User: What surface does the binder cover on this target, acyl-[acyl-carrier-protein]--UDP-N-acetylglucosamine O-acyltransferase from Enterobacterales?

Target sequence: MIDPTATIHPSSVIEEGAIIGARVHIGPFCFIGANVEIGEGTVLKSHVVVNGHTRIGKDNQIYQFASIGEVNQDLKICR

Starting design, an 83-residue minibinder: SGPNFLFKDKDGNPILKTKGVVDVRVENGQLVLVDADGDEIPLNISDDDIRFTADDGTEYEASSLEEAAEEIRRLLEEARAQQ

Expert: It covers a short target strand, T54 to I56, and the loop region that follows. The binder meets this surface mainly with its second and fifth strands and their neighboring loops. All structures and binding effects here are model predictions, not experimental findings. Each step is compared with the working design, the best so far.

User: Could the binder mutation L43F weaken the interaction with the target?

Expert: Yes, it is predicted to weaken it. L43, on the fifth strand, only grazes target S67 and I68, and phenylalanine does no more. Meanwhile, binder I41 loses its packing against target I56, so the larger ring may disturb its neighbors. L43 stays.

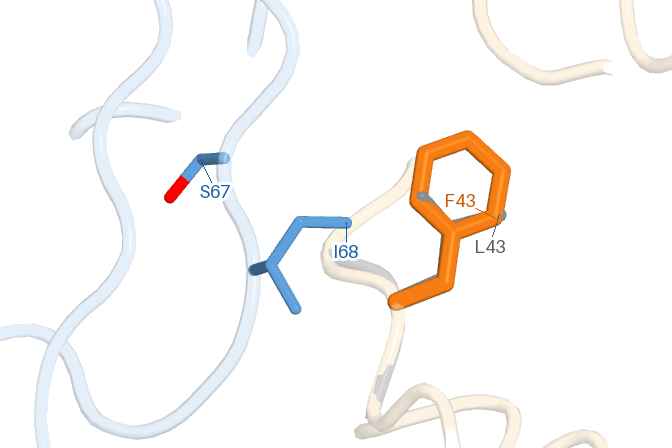
L43F near target S67 and I68, with the old side chain gray, the new one orange and target residues blue. Dashes in these pictures mark polar contacts in a single prediction; a bond that most other predictions lack is treated as absent in the text.

User: Tag the L16F variant as better, worse or a tie.

Expert: Far worse, by prediction. L16, on the second strand, lightly touches target Q61, I62 and Y63. With phenylalanine, no reliable bound arrangement emerges. The strand may depend on leucine's particular shape to sit against the target.

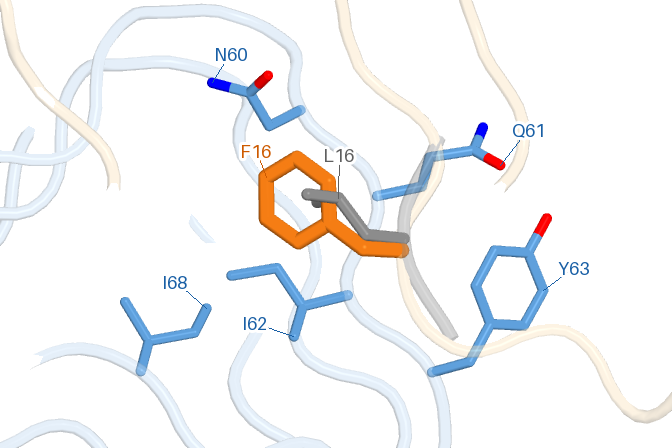
L16F with target N60, Q61, I62, Y63 and I68.

User: Would you label N44T a gain, a loss or neutral for binding?

Expert: A predicted loss. N44, in the loop after the fifth strand, hydrogen bonds through its side chain to target S67 and to the backbone of S67 and G69. Threonine keeps the backbone pairing and packing with S67 but loses the side-chain bonds, which its shorter reach probably cannot reproduce.

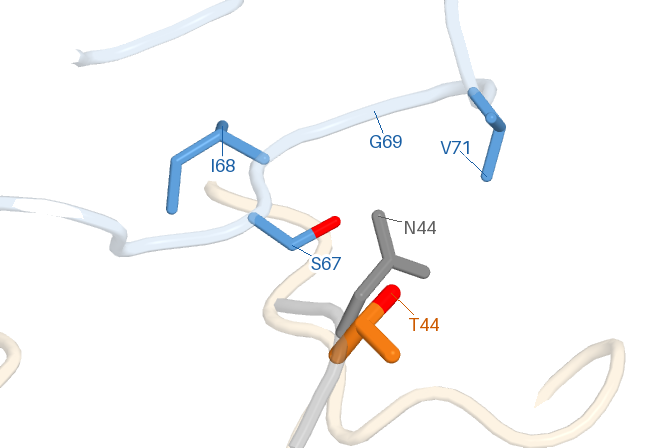
N44T with target S67, I68, G69 and V71.

User: Could I15Y weaken the interaction?

Expert: Yes, it is expected to weaken it greatly. I15, on the second strand, pairs its backbone with target Y63 and packs against target A66. Tyrosine keeps the pairing but loses A66, and new packing between binder L16 and target I62 does not compensate. A compact hydrophobic side chain seems to fit best.

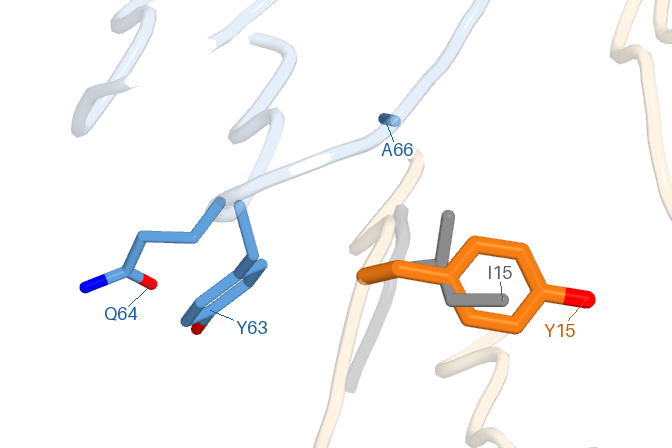
I15Y with target Y63, Q64 and A66.

User: How would you tag I15D: better, worse or a tie?

Expert: Far worse in the model, which cannot place this variant on the target with confidence. Aspartate puts a charge where isoleucine meets the methyl group of target A66, and it is also a poor strand former. Either could contribute, and I15 stays.

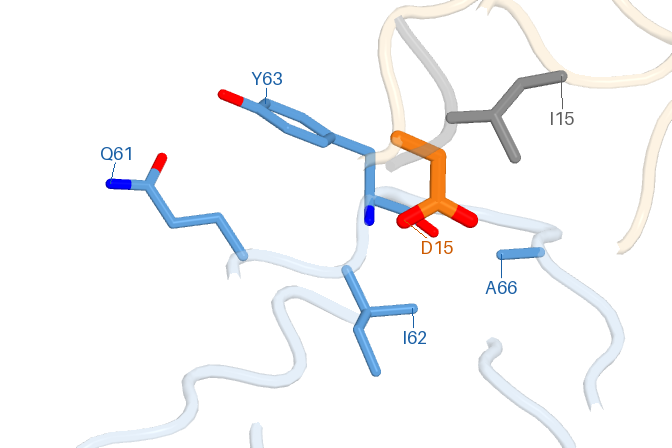
I15D laid onto the earlier design's pose, with target Q61, I62, Y63 and A66.

User: Is N44F a gain, a loss or neutral?

Expert: A large predicted loss. Like threonine, phenylalanine retains the backbone pairing and packing with target S67 while giving up the side-chain hydrogen bonds to S67 and G69. Its ring has no polar group to offer, and its bulk may add to the cost.

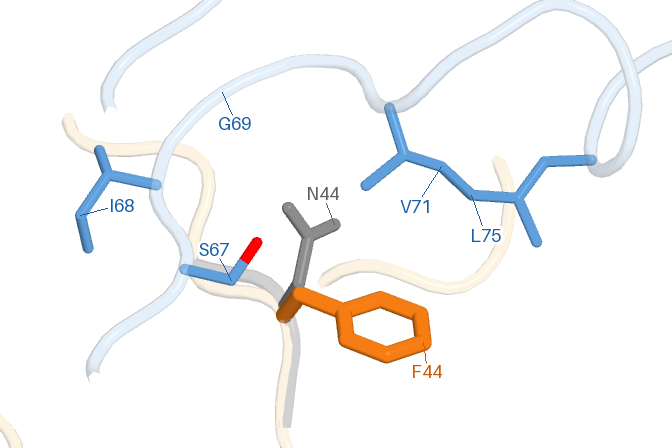
N44F with target S67, I68, G69, V71 and L75.

User: Could P14V weaken binding?

Expert: Yes, the prediction is weaker binding. P14, in the loop before the second strand, rests against target Y63. Valine does too, and binder K17 even gains packing on Y63, so the contacts do not explain the decline. Proline's rigidity may help position the strand.

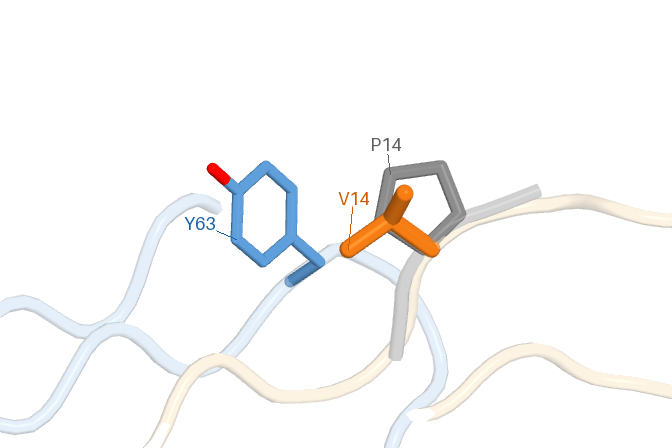
P14V beside target Y63.

User: Which tag fits Q30E: better, worse or tie?

Expert: Worse, as modelled. Q30, on the fourth strand, hydrogen bonds to the backbone of target G69. Glutamate instead packs on G69 and bonds to the backbone of target E70, while binder N44 loses its side-chain bonds to S67 and G69. Replacing an amide that can donate hydrogen bonds with a carboxylate appears to upset this shared network.

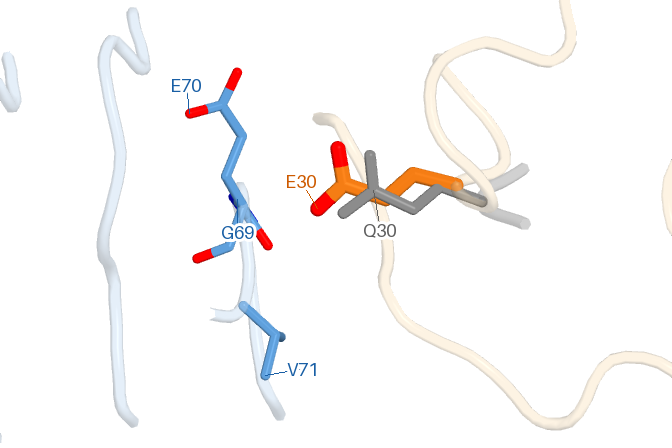
Q30E with target G69, E70 and V71.

User: Label D39N as a gain, a loss or neutral.

Expert: A predicted gain. D39, on the fifth strand, forms a salt bridge with target R55 and packs on R55 and G57. Asparagine trades the salt bridge for a hydrogen bond, keeps that packing and adds target I56. A neutral amide may settle against the target more easily, since it costs less to strip of water. D39N joins the working design.

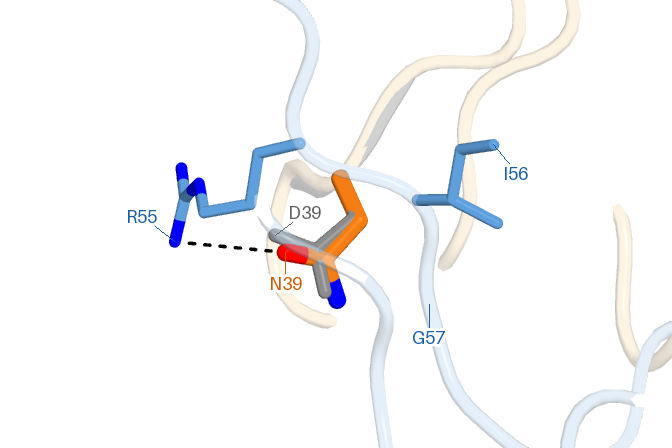
D39N with target R55, I56 and G57.

User: Could G38P weaken the interaction?

Expert: Unlikely; predicted binding stays similar. G38, on the fifth strand, just brushes target R55. With proline, the backbone here hydrogen bonds to R55, but that brings no clear advantage, so the working design keeps glycine.

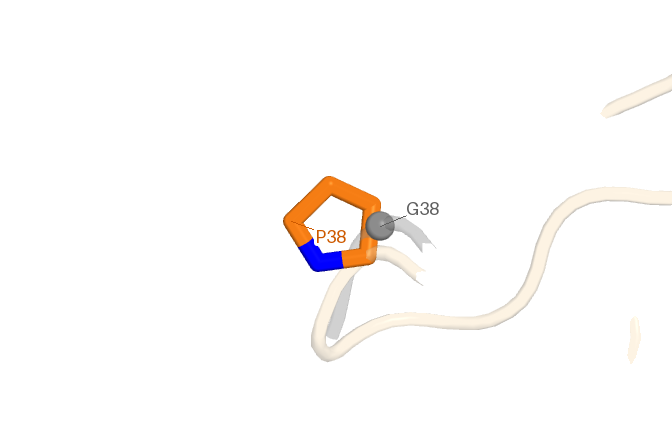
G38P, with no target residue close enough to be drawn.

User: Tag L16P as better, worse or a tie.

Expert: Far worse, according to the prediction. In the working design, L16 packs against target I62, whereas the proline variant has no dependable bound structure. Proline lacks a backbone NH and probably distorts the strand between binder I15 and K17, which both pair with the target. Neither replacement tried matches leucine.

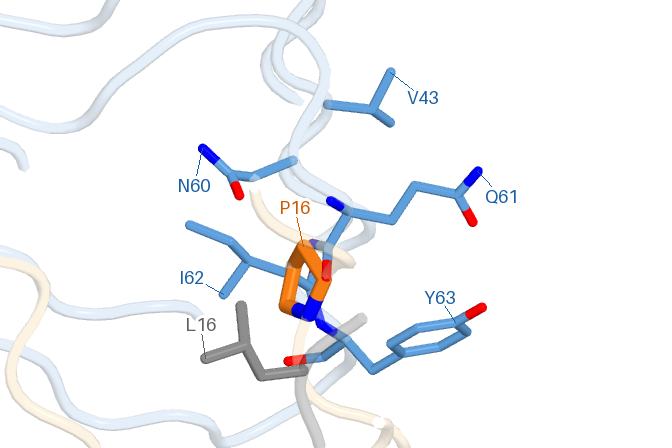
L16P laid onto the earlier design's pose, with target V43, N60, Q61, I62 and Y63.

User: Does E40D count as a gain, a loss or neutral?

Expert: A computed loss. E40, on the fifth strand, pairs its backbone with target R55, and so does aspartate. The contacts offer no explanation, though aspartate's lower preference for strands could play a part.

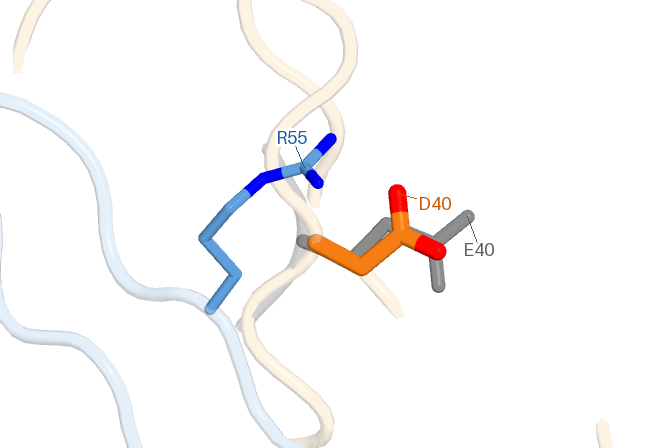
E40D beside target R55.

User: Could N44Q weaken binding?

Expert: Yes, it is predicted to. Glutamine keeps the backbone pairing and packing with target S67. It loses the side-chain bonds to S67 and G69, along with the packing on target V71 that N44 has in the working design. A new bond from the backbone of binder G38 to target R55 does not offset this. Taken with threonine and phenylalanine, this suggests the site needs an amide at asparagine's exact reach.

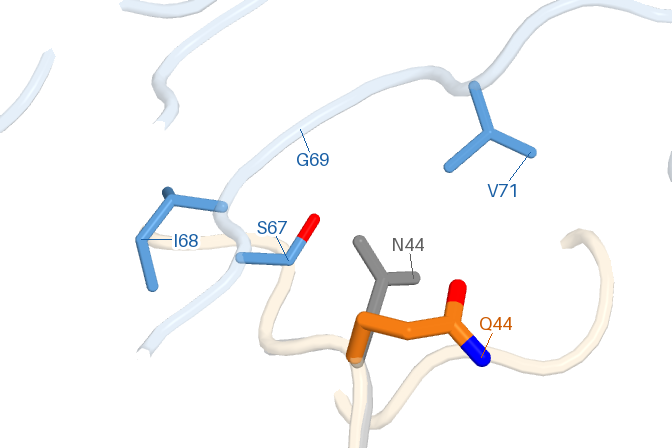
N44Q with target S67, I68, G69 and V71.

User: What tag does E40K get: better, worse or tie?

Expert: Worse, by prediction. The backbone pairing with target R55 survives, but binder N44 loses its bond to the backbone of target G69. Lysine near an arginine may be unfavorable, yet charge cannot be the whole story, because aspartate also falls short. E40 stays.

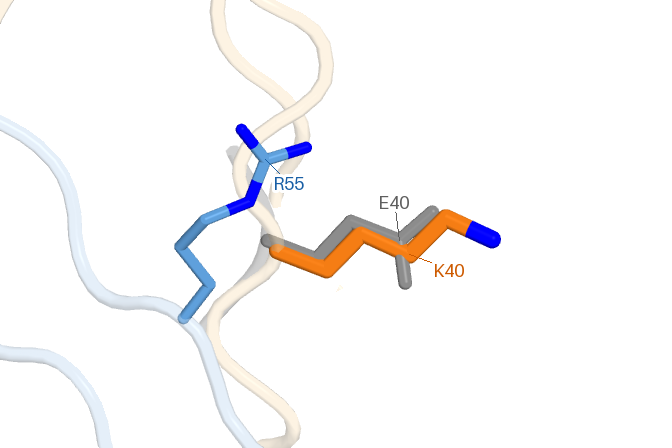
E40K beside target R55.

User: With D39N in place, is L43F a gain, a loss or neutral?

Expert: A large predicted loss. Leucine skims target S67 and I68, while phenylalanine skims only S67. So small a change hardly explains the size of the drop, but in both backgrounds the ring seems a poorer fit than leucine.

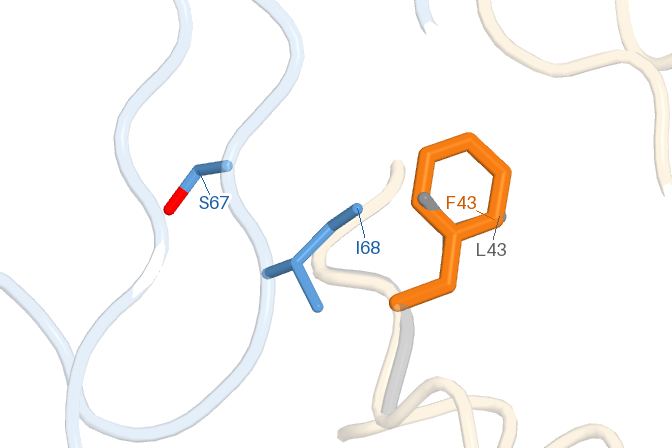
L43F with target S67 and I68.

User: Could F7I weaken the interaction?

Expert: Unlikely; it is predicted to strengthen it. Position 7 lies on the binder's first strand, and neither side chain makes a lasting contact with the target. Any benefit is presumably indirect, perhaps because isoleucine suits the strand or the binder's own packing. F7I is carried forward with D39N.

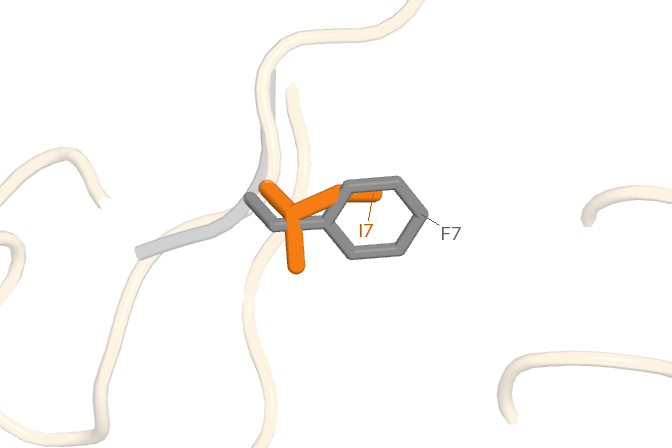
F7I, with no target residue near enough to be drawn.

User: With F7I added, would you tag E40D better, worse or a tie?

Expert: Worse in the model, as before. The backbone still pairs with target R55. Binder P42 gains packing on target I68, but binder N39 loses it on target I56. The shorter side chain may subtly shift the fifth strand, and glutamate remains.

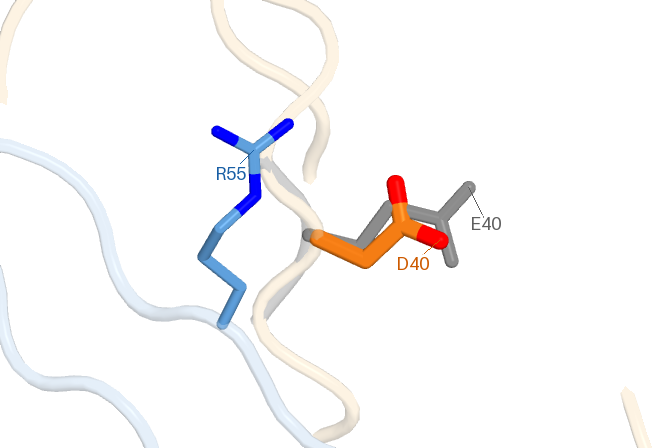
E40D next to target R55.

User: Label T18A as a gain, a loss or neutral.

Expert: A predicted gain. T18, on the second strand, makes only glancing contact with target N60, as does alanine, so the contacts leave the improvement unexplained. A smaller side chain might help the strand settle. T18A enters the working design.

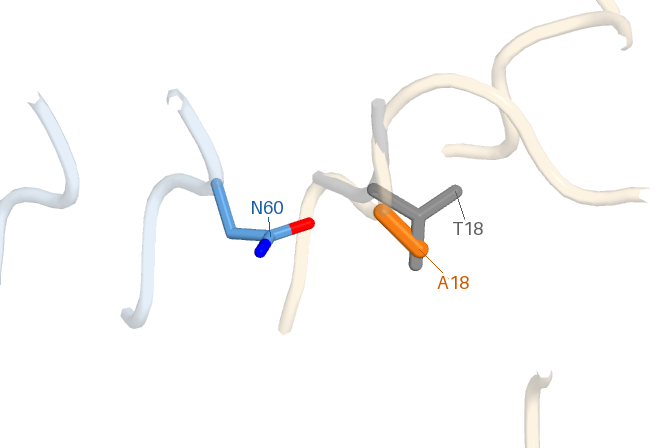
T18A near target N60.

User: Could G38D weaken binding?

Expert: Unlikely; it is expected to stay about the same. As with proline, a faint touch on target R55 becomes a hydrogen bond from the binder's backbone, without clear benefit. The new carboxylate forms no salt bridge with R55, and G38 stays.

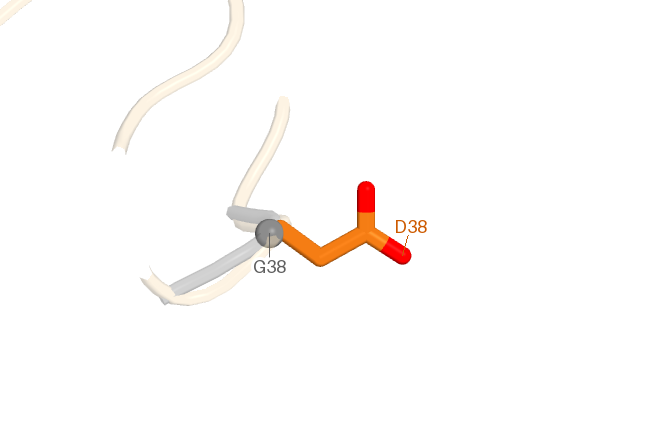
G38D, with no target residue close enough to be drawn.

User: Which design comes out best, and what does this target want from a binder?

Expert: The best is F7I/T18A/D39N, predicted to bind far better than the starting design, with a confidently modelled interface.

Final sequence: SGPNFLIKDKDGNPILKAKGVVDVRVENGQLVLVDADGNEIPLNISDDDIRFTADDGTEYEASSLEEAAEEIRRLLEEARAQQ

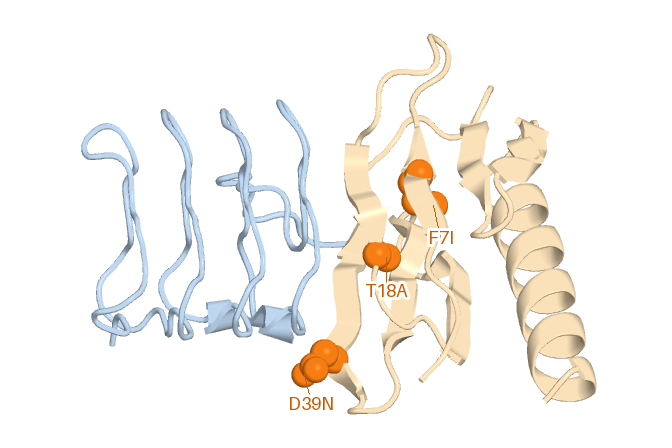
The whole final complex, with the target pale blue, the binder pale orange and the side chains that differ from the start as orange spheres.

The predictions favor a binder that pairs its backbone with the target along two stretches. In one, binder I15 and K17 pair with target Y63 and Q61. Around them, binder L6 and P14 pack on Y63, I15 packs on A66, and K19 contacts D59 and N60. This stretch does best with proline at 14 and aliphatic side chains at 15 and 16.

In the other, binder E40, P42 and N44 pair with target R55, G69 and S67, while binder I41 packs on I56, N60 and I68. Neutral amides are favored around this stretch: N39 against target R55 to G57, Q30 toward the G69 backbone, and N44 bridging S67 and G69. Glutamate is preferred at 40 and leucine at 43. Binder I7 and A18 help with little or no direct contact, and position 38 tolerates proline or aspartate without benefit.

The predictions argue against the aromatic rings tried at 15, 16, 43 and 44, proline at 16, the acidic residues tried at 15, 30 and 39, and aspartate or lysine at 40. At 44, they favor keeping asparagine even over its closest relative, glutamine.